Scientist: The target is a serine aminopeptidase S33 domain-containing protein from Nostocales.

Target sequence: MNKQRLKKLLIGDFTGKRMIRSFVVIYTLFAVYVYFRADSMIFLPQPSSYEDTKDIIKLKTRENQQISAVYLPNPTAKYTILYVHGNAEDLGHIRATLKKIRDVGFSVFAYDYRGYGTSQGTPTENAAYQDIDTAYNYLGFAE

Starting minibinder: MSAREELRRAARRLIRRLREQGIDISDDSVFLLVRPSDGSDGSPSAIIALRSGIDPRLAPRLAARLARRSRR

Predicted starting complex, target first:
């Protein structure tokens, strides 16, 4: 077996079609990698800073997952604030802020995304859309 | 339109009063939340939603979703 034939077998036949196909495969794999890594950068759930008490409201999402919420009423308020917390905190971390918002003249409703605090499930972008829909629907119909 | 303007004014008062108390709210966006009206017929209600520390890629999509649901 001569060395030229061996080189061709080892490195393959790099035609324009093969180079284009390899480029497409590599960039597709990279795009899939970036796609999954993007979710891990959006959601940074921490260990729960609180436990369920009688004040914790449980809402059921469309996918039959329970998410936790709190409601801090202000009897004189005309408006209720739907508070959406950051990607690395939960209802326990924000409780003092919610009380301050209530005290300046608003009722306040806040929830934990799936996978945060005592909420069930795993956070994803689609889950976040369903979770905020669940909270909004609760406010629009429960009160 | 005047109802929506009044809700925006209430949101600005909230931000101002919270800032006076040293509460730092993210500058992304403020959604309006109103207490449900006393009518069960689905009279319009607006919701003021405050965002704090939400990923900037996610926040505008959550805002758009709430805006569509609280429309008119």
């Amino acid at each position: 077996m001569n060395k030229q034939r061996l080189k061709k077998l080892l490195i393959g036949d790099f035609t324009g079609k093969r180079m284009i196909r390899s480029f497409v495969v590599i960039y597709t794999l990279f795009a899939v990698y970036v796609y999954f890594r993007a979710d891990s950068m959006i959601f940074l759930p921490q260990p729960s800073s609180y436990e369920d008490t009688k004040d914790i409201i449980k809402l059921k999402t469309r996918e039959n997952q329970q998410i936790s919420a709190v409601y801090l009423p202000n009897p004189t308020a005309k408006y209720t604030i739907l508070y959406v917390h950051g990607n690395a905190e939960d209802l326990g971390h924000i409780r003092a802020t919610l009380k301050k918002i209530r005290d300046v003249g608003f009722s306040v409703f806040a929830y934990d995304y799936r996978g945060y605090g005592t909420s069930q499930g795993t956070p994803t972008e689609n889950a976040a859309y369903q979770d905020i829909d669940t909270a909004y629907n609760y406010l629009g119909f429960a009160e | 339109m005047s109802a929506r303007e009044e809700l925006r004014r209430a949101a600005r008062r909230l931000i101002r009063r919270l800032r006076e108390q040293g509460i730092d709210i993210s500058d992304d966006s403020v959604f309006l939340l109103v207490r449900p009206s006393d009518g069960s017929d689905g009279s319009p209600s607006a919701i003021i939603a405050l965002r704090s520390g939400i990923d900037p890629r996610l926040a505008p999509r959550l805002a758009a979703r709430l805006a569509r649901r609280s429309r008119r």

Colleague: None of these binders has been made or tested; their structures and binding effects are all predictions.

Scientist: The first mutant is Arg69Lys, in the binder's second helix. Arg69 lies against the target's Asp133 and Tyr136, forming a salt bridge with Asp133 and a hydrogen bond to Asn137. Is it predicted to bind worse than the parent sequence?

Colleague: Yes, worse, and no reliable binding arrangement emerges. Lysine keeps the charge, but may not bridge several partners as arginine's broad guanidinium group can.

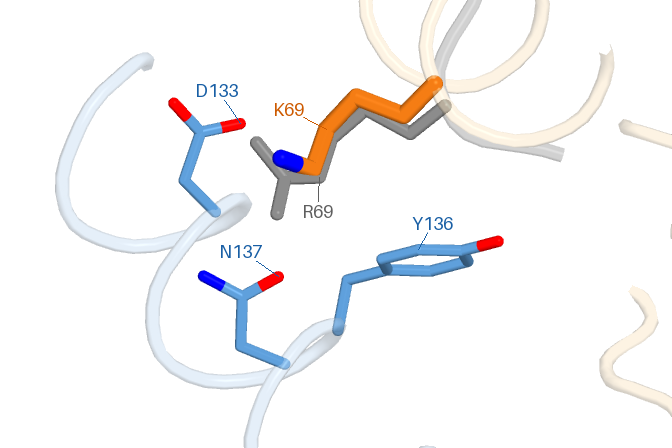
Arg69Lys near target Asp133, Tyr136 and Asn137, with the old side chain gray, the new one orange and target residues blue. Only one of the repeated predictions is pictured each time, with dashes for its possible hydrogen bonds; some don't hold up in repeat predictions, and the text doesn't count them.

Scientist: Arg35Leu changes a residue in the binder's first strand that rests on target Tyr79. Is predicted binding preserved?

Colleague: No, it's reduced, and the binder's placement is uncertain. Perhaps leucine lacks the reach or charge this spot needs.

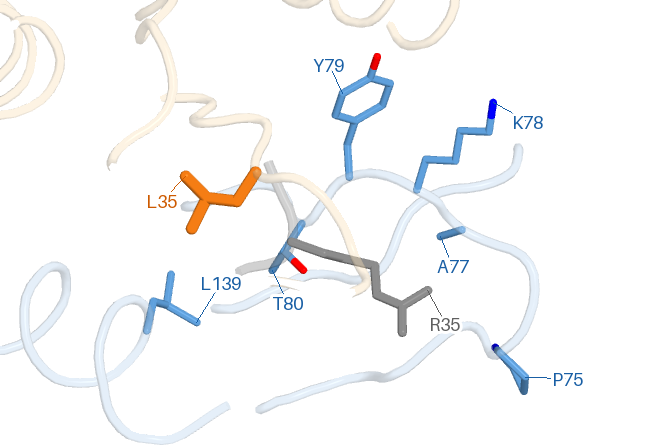
Arg35Leu, overlaid on the earlier pose, near target Lys78, Tyr79 and Thr80.

Scientist: Arg57Glu alters a binder loop residue that only grazes target Ala38 and Ile42. Does it lose predicted affinity?

Colleague: Yes, and the modelled complex is unreliable. Such faint contacts don't explain the loss, though reversing the charge might disturb the loop.

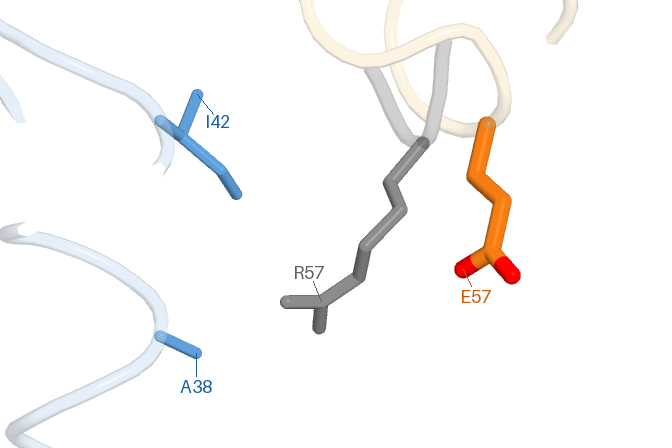
Arg57Glu near target Ala38 and Ile42.

Scientist: Next is Ile48Lys+Leu66Trp. Ile48, in the binder's second strand, touches target Ile81 and pairs its backbone with Leu82. Leu66, in the second helix, meets target Ile132 and Tyr136. Is predicted binding worse?

Colleague: Yes, worse, with no trustworthy geometry. A charge in a greasy patch or an oversized ring could each be responsible.

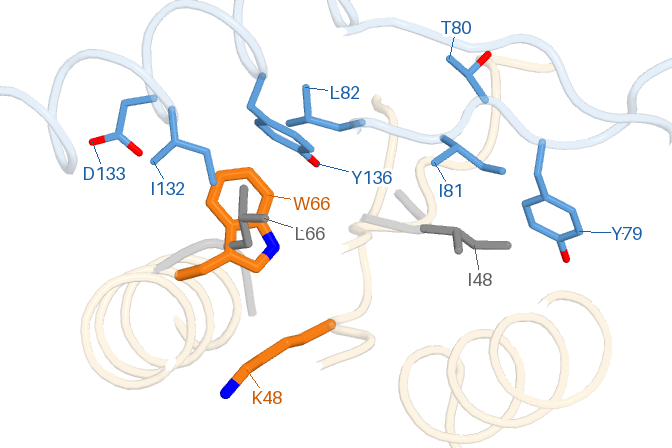
Ile48Lys+Leu66Trp near target Ile81, Leu82, Ile132 and Tyr136.

Scientist: With Arg35Met, methionine replaces the arginine lying on target Tyr79. Does binding hold up in the prediction?

Colleague: No, it's reduced, and the placement is again doubtful. Both branched and flexible hydrophobic replacements fall short, suggesting that arginine's charged end matters.

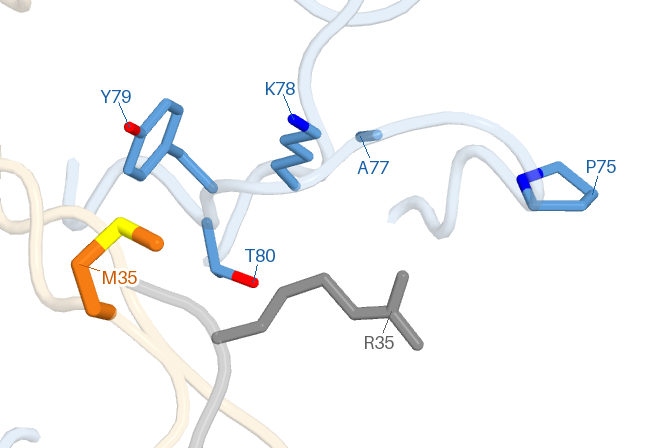
Arg35Met, overlaid on the earlier pose, near target Lys78, Tyr79 and Thr80.

Scientist: In Arg51Phe+Ile54Leu, Arg51 of the binder's second strand just brushes target Val84, while Ile54 in the following loop touches Val84 and His85. Is predicted affinity lost?

Colleague: No, it rises, and this becomes the parent sequence. Phe51 settles against target Val84 and Ile132, Leu54 meets Gly86 and Tyr113, and the binder's Ile48 adds a backbone hydrogen bond with target Thr80. An aromatic ring plausibly suits that hydrophobic patch, but neither replacement can be credited alone.

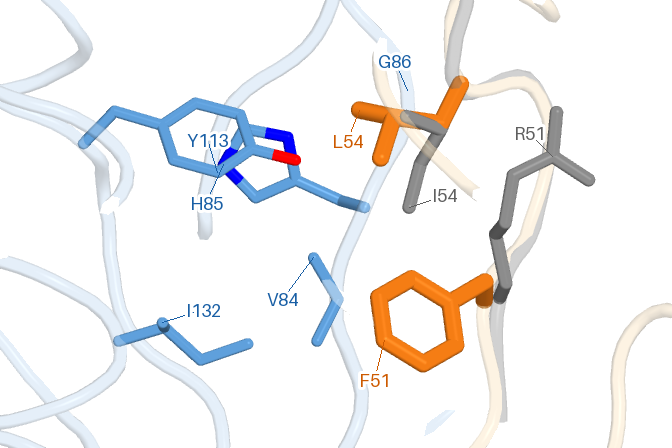
Arg51Phe+Ile54Leu near target Val84, Gly86, Tyr113 and Ile132.

Scientist: Ser52His is on the same strand. Ser52 touches and hydrogen-bonds to target Tyr83, and pairs its backbone with Val84 and Gly86. Is the mutant expected to bind worse?

Colleague: No, better, so His52 is carried forward. It keeps those same contacts, which leaves the gain largely unexplained. Elsewhere, binder Leu54 trades target Tyr113 for His85, and binder Arg35 reaches target Tyr136.

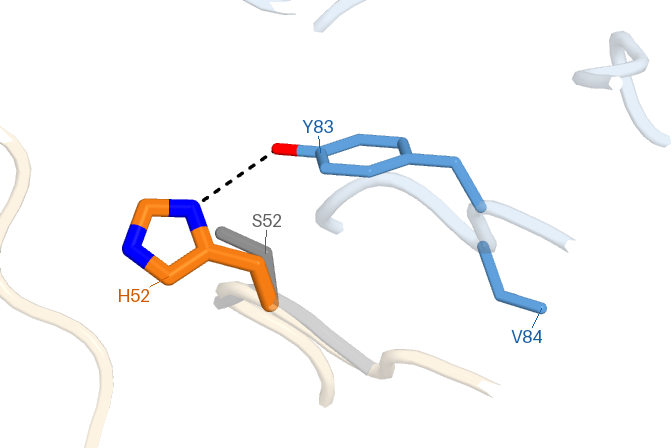
Ser52His beside target Tyr83 and Val84.

Scientist: Ile47Leu changes a second-strand residue that contacts target Tyr136 and Leu139. Is predicted binding preserved?

Colleague: Yes, essentially preserved, and the parent sequence keeps Ile47. Leucine retains both partners and adds target Thr80 and Leu82 without evident benefit. Either hydrophobic shape seems acceptable.

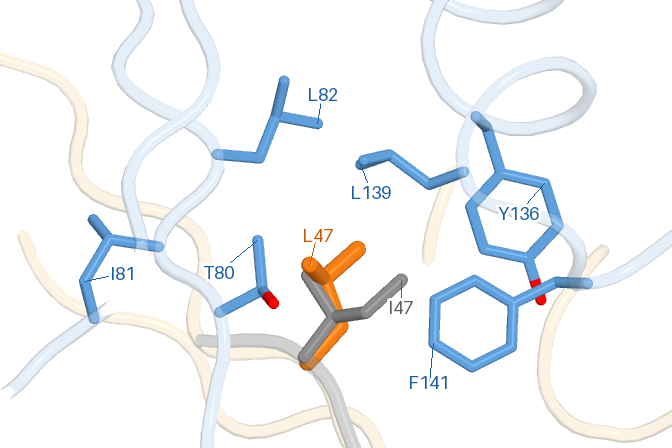
Ile47Leu among target Thr80, Leu82, Tyr136 and Leu139.

Scientist: Leu14Asn is in the binder's first helix, where leucine nestles against target Ile81 and Phe106. Does predicted affinity fall?

Colleague: Yes, sharply. Asn14 keeps only Phe106, while binder Ala10 loses target Tyr79 and Phe106, and binder Glu6 loses its salt bridge to target Lys78. A polar amide probably makes a poor anchor on this oily surface.

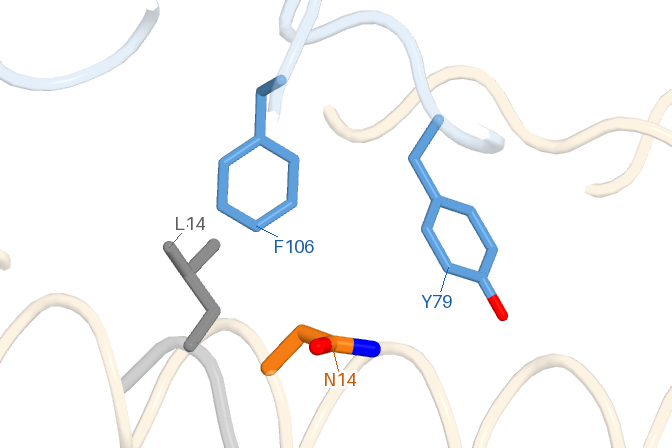
Leu14Asn near target Tyr79 and Phe106, with the old binder overlaid on the new pose.

Scientist: Asp55Leu replaces a binder loop residue lying against target Ile42. Is predicted binding worse?

Colleague: Yes, worse. Leu55 still touches Ile42, but binder Leu58 loses that contact and binder Leu54 loses target Val84. Aspartate may help shape the loop, which could outweigh a better hydrophobic match.

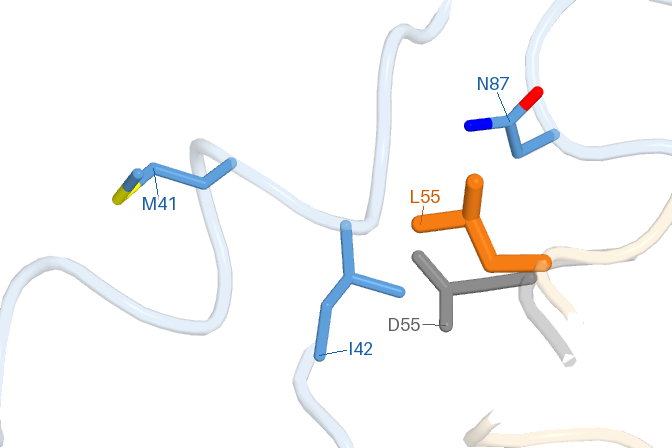
Asp55Leu near target Met41, Ile42 and Asn87.

Scientist: Ser45Lys sits in the loop before the binder's second strand, where serine has no consistent target partner. Is binding preserved in the model?

Colleague: Preserved and improved, so Lys45 joins the parent sequence. It hydrogen-bonds to the backbone of target Ala77 and lies along Lys78. The first helix's contacts also shift, with binder Glu6 meeting target Tyr79 and binder Arg13 meeting target Phe106. Lysine's length probably lets it reach a backbone oxygen that serine cannot.

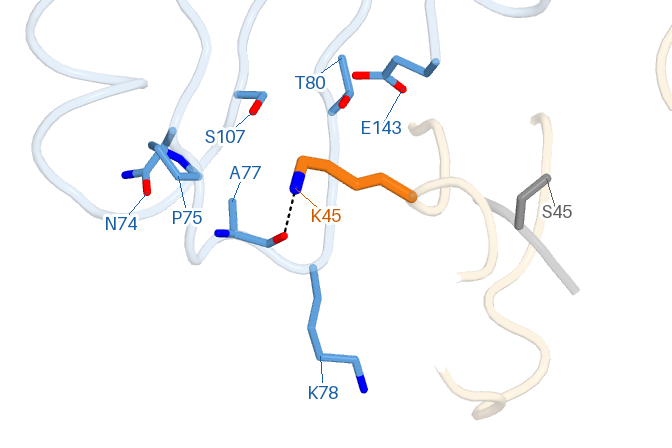
Ser45Lys near target Ala77, Lys78 and Glu143, with the old binder overlaid on the new pose.

Scientist: Now Leu14Phe+Lys45Ser. Binder Leu14 currently touches target Ile81, Ile101 and Phe106, while Lys45 holds Ala77 and Lys78. Is predicted affinity lost?

Colleague: Yes, a great deal. Phe14 keeps the same three neighbours, but Ser45 gives up the hydrogen bond, and binder Glu6 and Arg13 lose their hold on target Tyr79 and Phe106. Undoing the lysine gain likely explains part of it. The ring may also crowd the helix, though it isn't assessed alone.

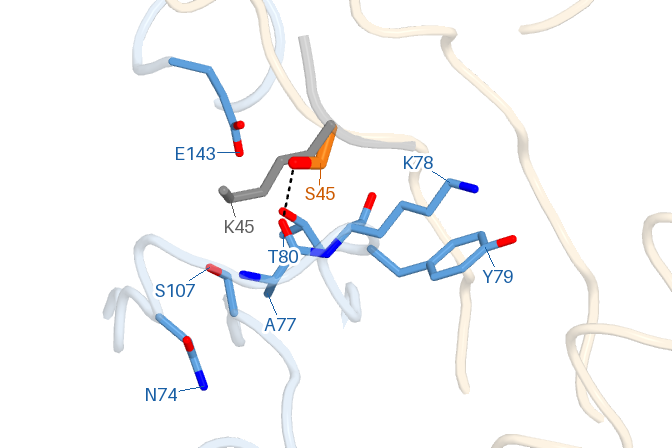
Lys45Ser near target Ala77, Lys78 and Glu143.

Scientist: In Leu18Glu+Ile48Tyr, the first helix's Leu18 contacts target Lys100 and Ile101. Binder Ile48 covers target Tyr79 and Ile81 and pairs with Thr80 and Leu82. Is this expected to bind worse?

Colleague: Yes, far worse. Glu18 has no lasting target contact. Tyr48 keeps its partners and adds target Phe106, but binder Leu14 loses target Ile81. Losing a hydrophobic anchor, wedging in a ring, or both could be the cause.

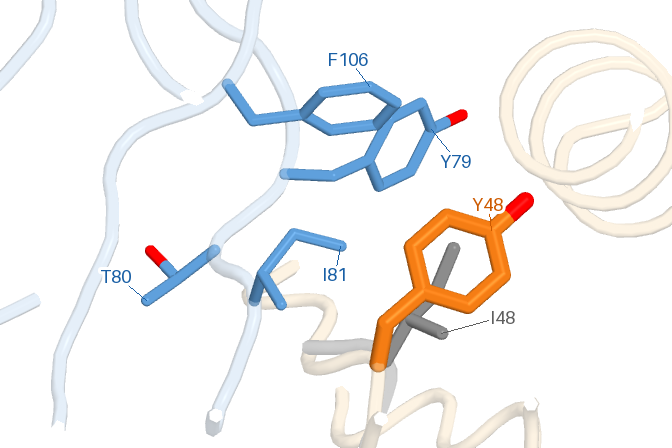
Ile48Tyr near target Tyr79, Thr80, Ile81 and Phe106.

Scientist: Ala46Gly+His52Asn alters both ends of the second strand. Ala46 touches target Tyr79 and pairs with Lys78 and Thr80, while His52 pairs with Val84 and Gly86. Is predicted binding preserved?

Colleague: No, it's reduced. The backbone pairing survives, and Asn52 hydrogen-bonds to target Tyr83, but Gly46 no longer touches Tyr79, nor do binder Glu6 and Ala10. Glycine may loosen the strand, although asparagine could share the blame.

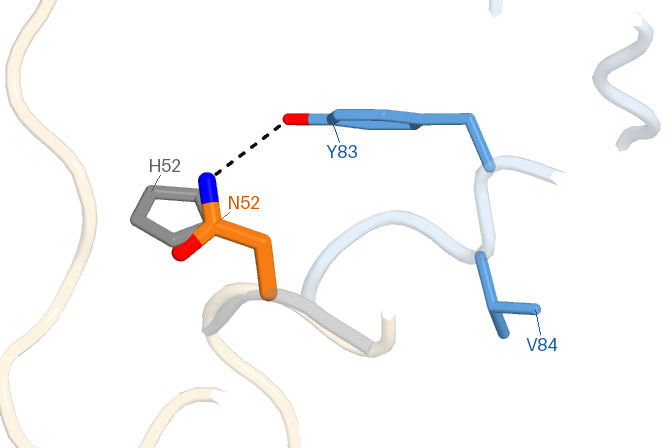
His52Asn beside target Tyr83 and Val84.

Scientist: Lys45Glu reverses the charge of the binder residue holding target Ala77 and Lys78. Does it lose predicted affinity?

Colleague: Yes, it does. Glutamate cannot donate the hydrogen bond to Ala77, and it sits near the target's similarly charged Glu143. With the serine comparison, this suggests a long, positive donor suits the position.

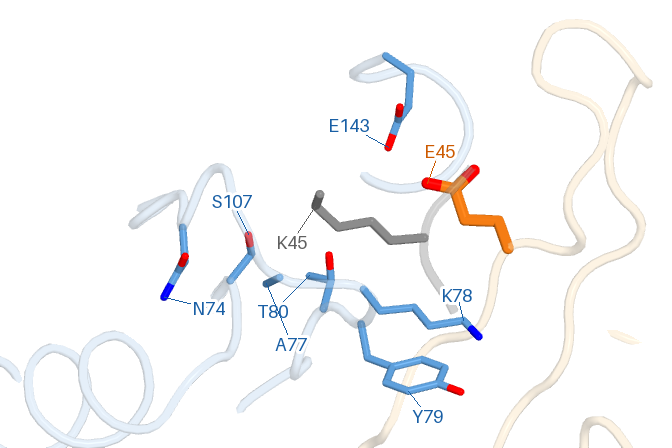
Lys45Glu near target Ala77, Lys78 and Glu143.

Scientist: Leu66Val changes the second-helix residue resting on target Ile132 and Tyr136. Is predicted binding worse?

Colleague: Yes, much worse. Val66 retains Ile132 but loses Tyr136, and binder Glu6 and Arg13 also lose contacts. Valine is shorter and less comfortable in helices, so leucine probably offers both better reach and a steadier helix.

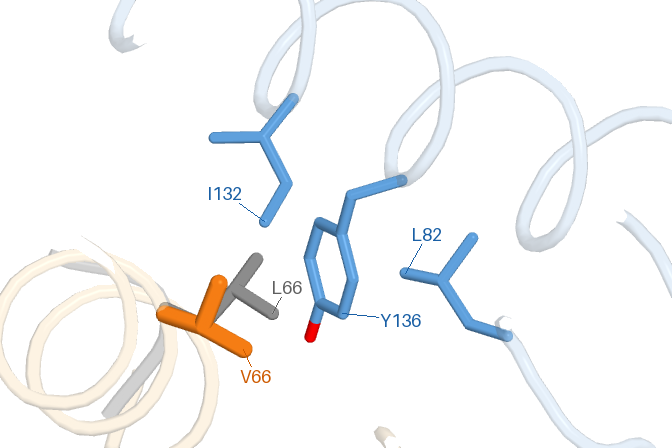
Leu66Val near target Leu82, Ile132 and Tyr136.

Scientist: Gln21Val is in the first helix, where glutamine only skims target Lys100 and Val104. Is binding preserved in the prediction?

Colleague: No, it's greatly reduced. Val21 rests on target Lys100, while binder Glu6 trades target Tyr79 for Lys78 and binder Arg13 leaves target Phe106. The local contacts don't explain so large a drop; valine may unsettle the helix.

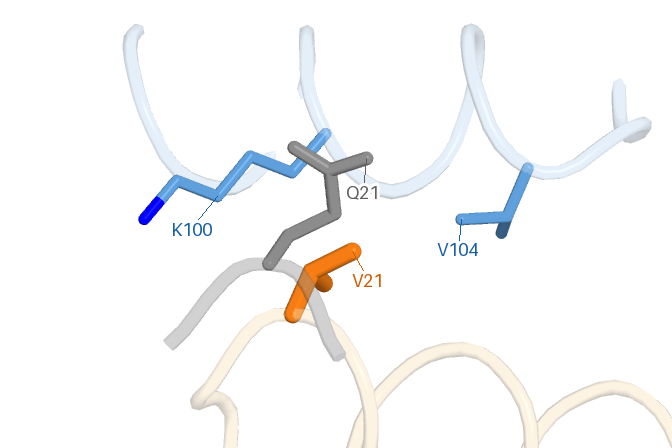
Gln21Val near target Lys100 and Val104.

Scientist: Then Leu18Tyr+Ala46Glu. Binder Leu18 meets target Lys100 and Ile101, and binder Ala46 touches target Tyr79 while pairing with Lys78 and Thr80. Is predicted affinity lost?

Colleague: Yes, heavily. Tyr18 swaps Lys100 for target Thr97, Glu46 loses its backbone bond to Lys78, and binder Lys45 loses its bond to target Ala77. Larger side chains may disturb both sites, but their effects can't be separated.

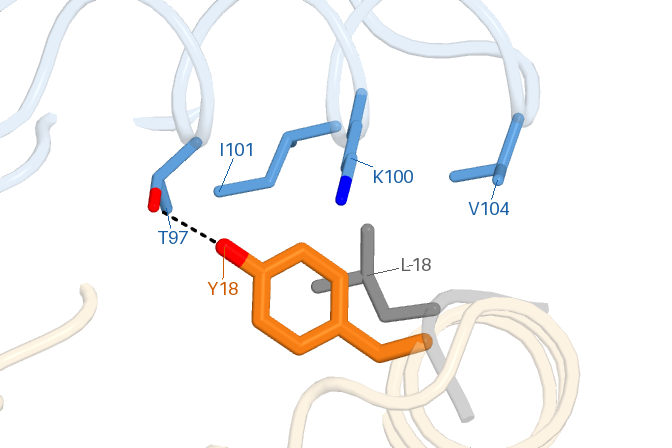
Leu18Tyr near target Thr97, Lys100, Ile101 and Val104.

Scientist: Which design is best overall?

Colleague: The one carrying Ser45Lys+Arg51Phe+Ser52His+Ile54Leu. It is predicted to bind far better than the start, with a confidently modelled interface.

Final sequence: MSAREELRRAARRLIRRLREQGIDISDDSVFLLVRPSDGSDGSPKAIIALFHGLDPRLAPRLAARLARRSRR

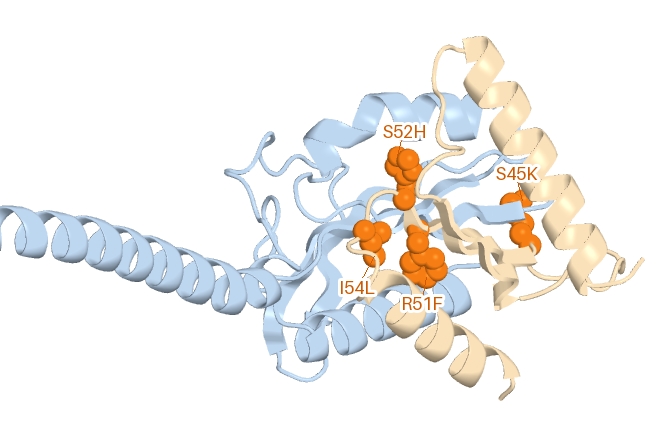
The final complex, with the target pale blue, the binder pale orange and side chains differing from the start as orange spheres.

Scientist: What does this target want from a binder?

Colleague: The predictions favor a central strand flanked by two helices. Binder residues 46, 48, 50 and 52 pair their backbones with the target stretch from Lys78 to Gly86. Hydrophobic Ile48 and Leu50 cover target Ile81, and position 47 accepts isoleucine or leucine. Histidine is preferred over serine at 52, and Phe51 with Leu54 is favored as a pair near target Val84. At the strand's entrance, Lys45 supplies a hydrogen bond to target Ala77.

On one flank, binder Leu14 and Leu18 cover the target's hydrophobic patch of Ile81, Ile101 and Phe106. On the other, binder Leu58, Leu62 and Leu66 span target Ile42, Tyr129, Ile132 and Tyr136. Binder arginines 61, 65 and 69 form salt bridges with target Glu125 and Asp133, and binder Arg35 forms one with target Glu143.

As for what to avoid, the predictions disfavor asparagine at binder position 14, valine at 21 or 66, hydrophobic replacements at 35 or 55, glutamate at 45 or 57, and even lysine at 69. Bulky rings at 14, 18, 48 and 66, charges at 18 and 48, and changes to Ala46 also look risky, though each appears only in a double mutant.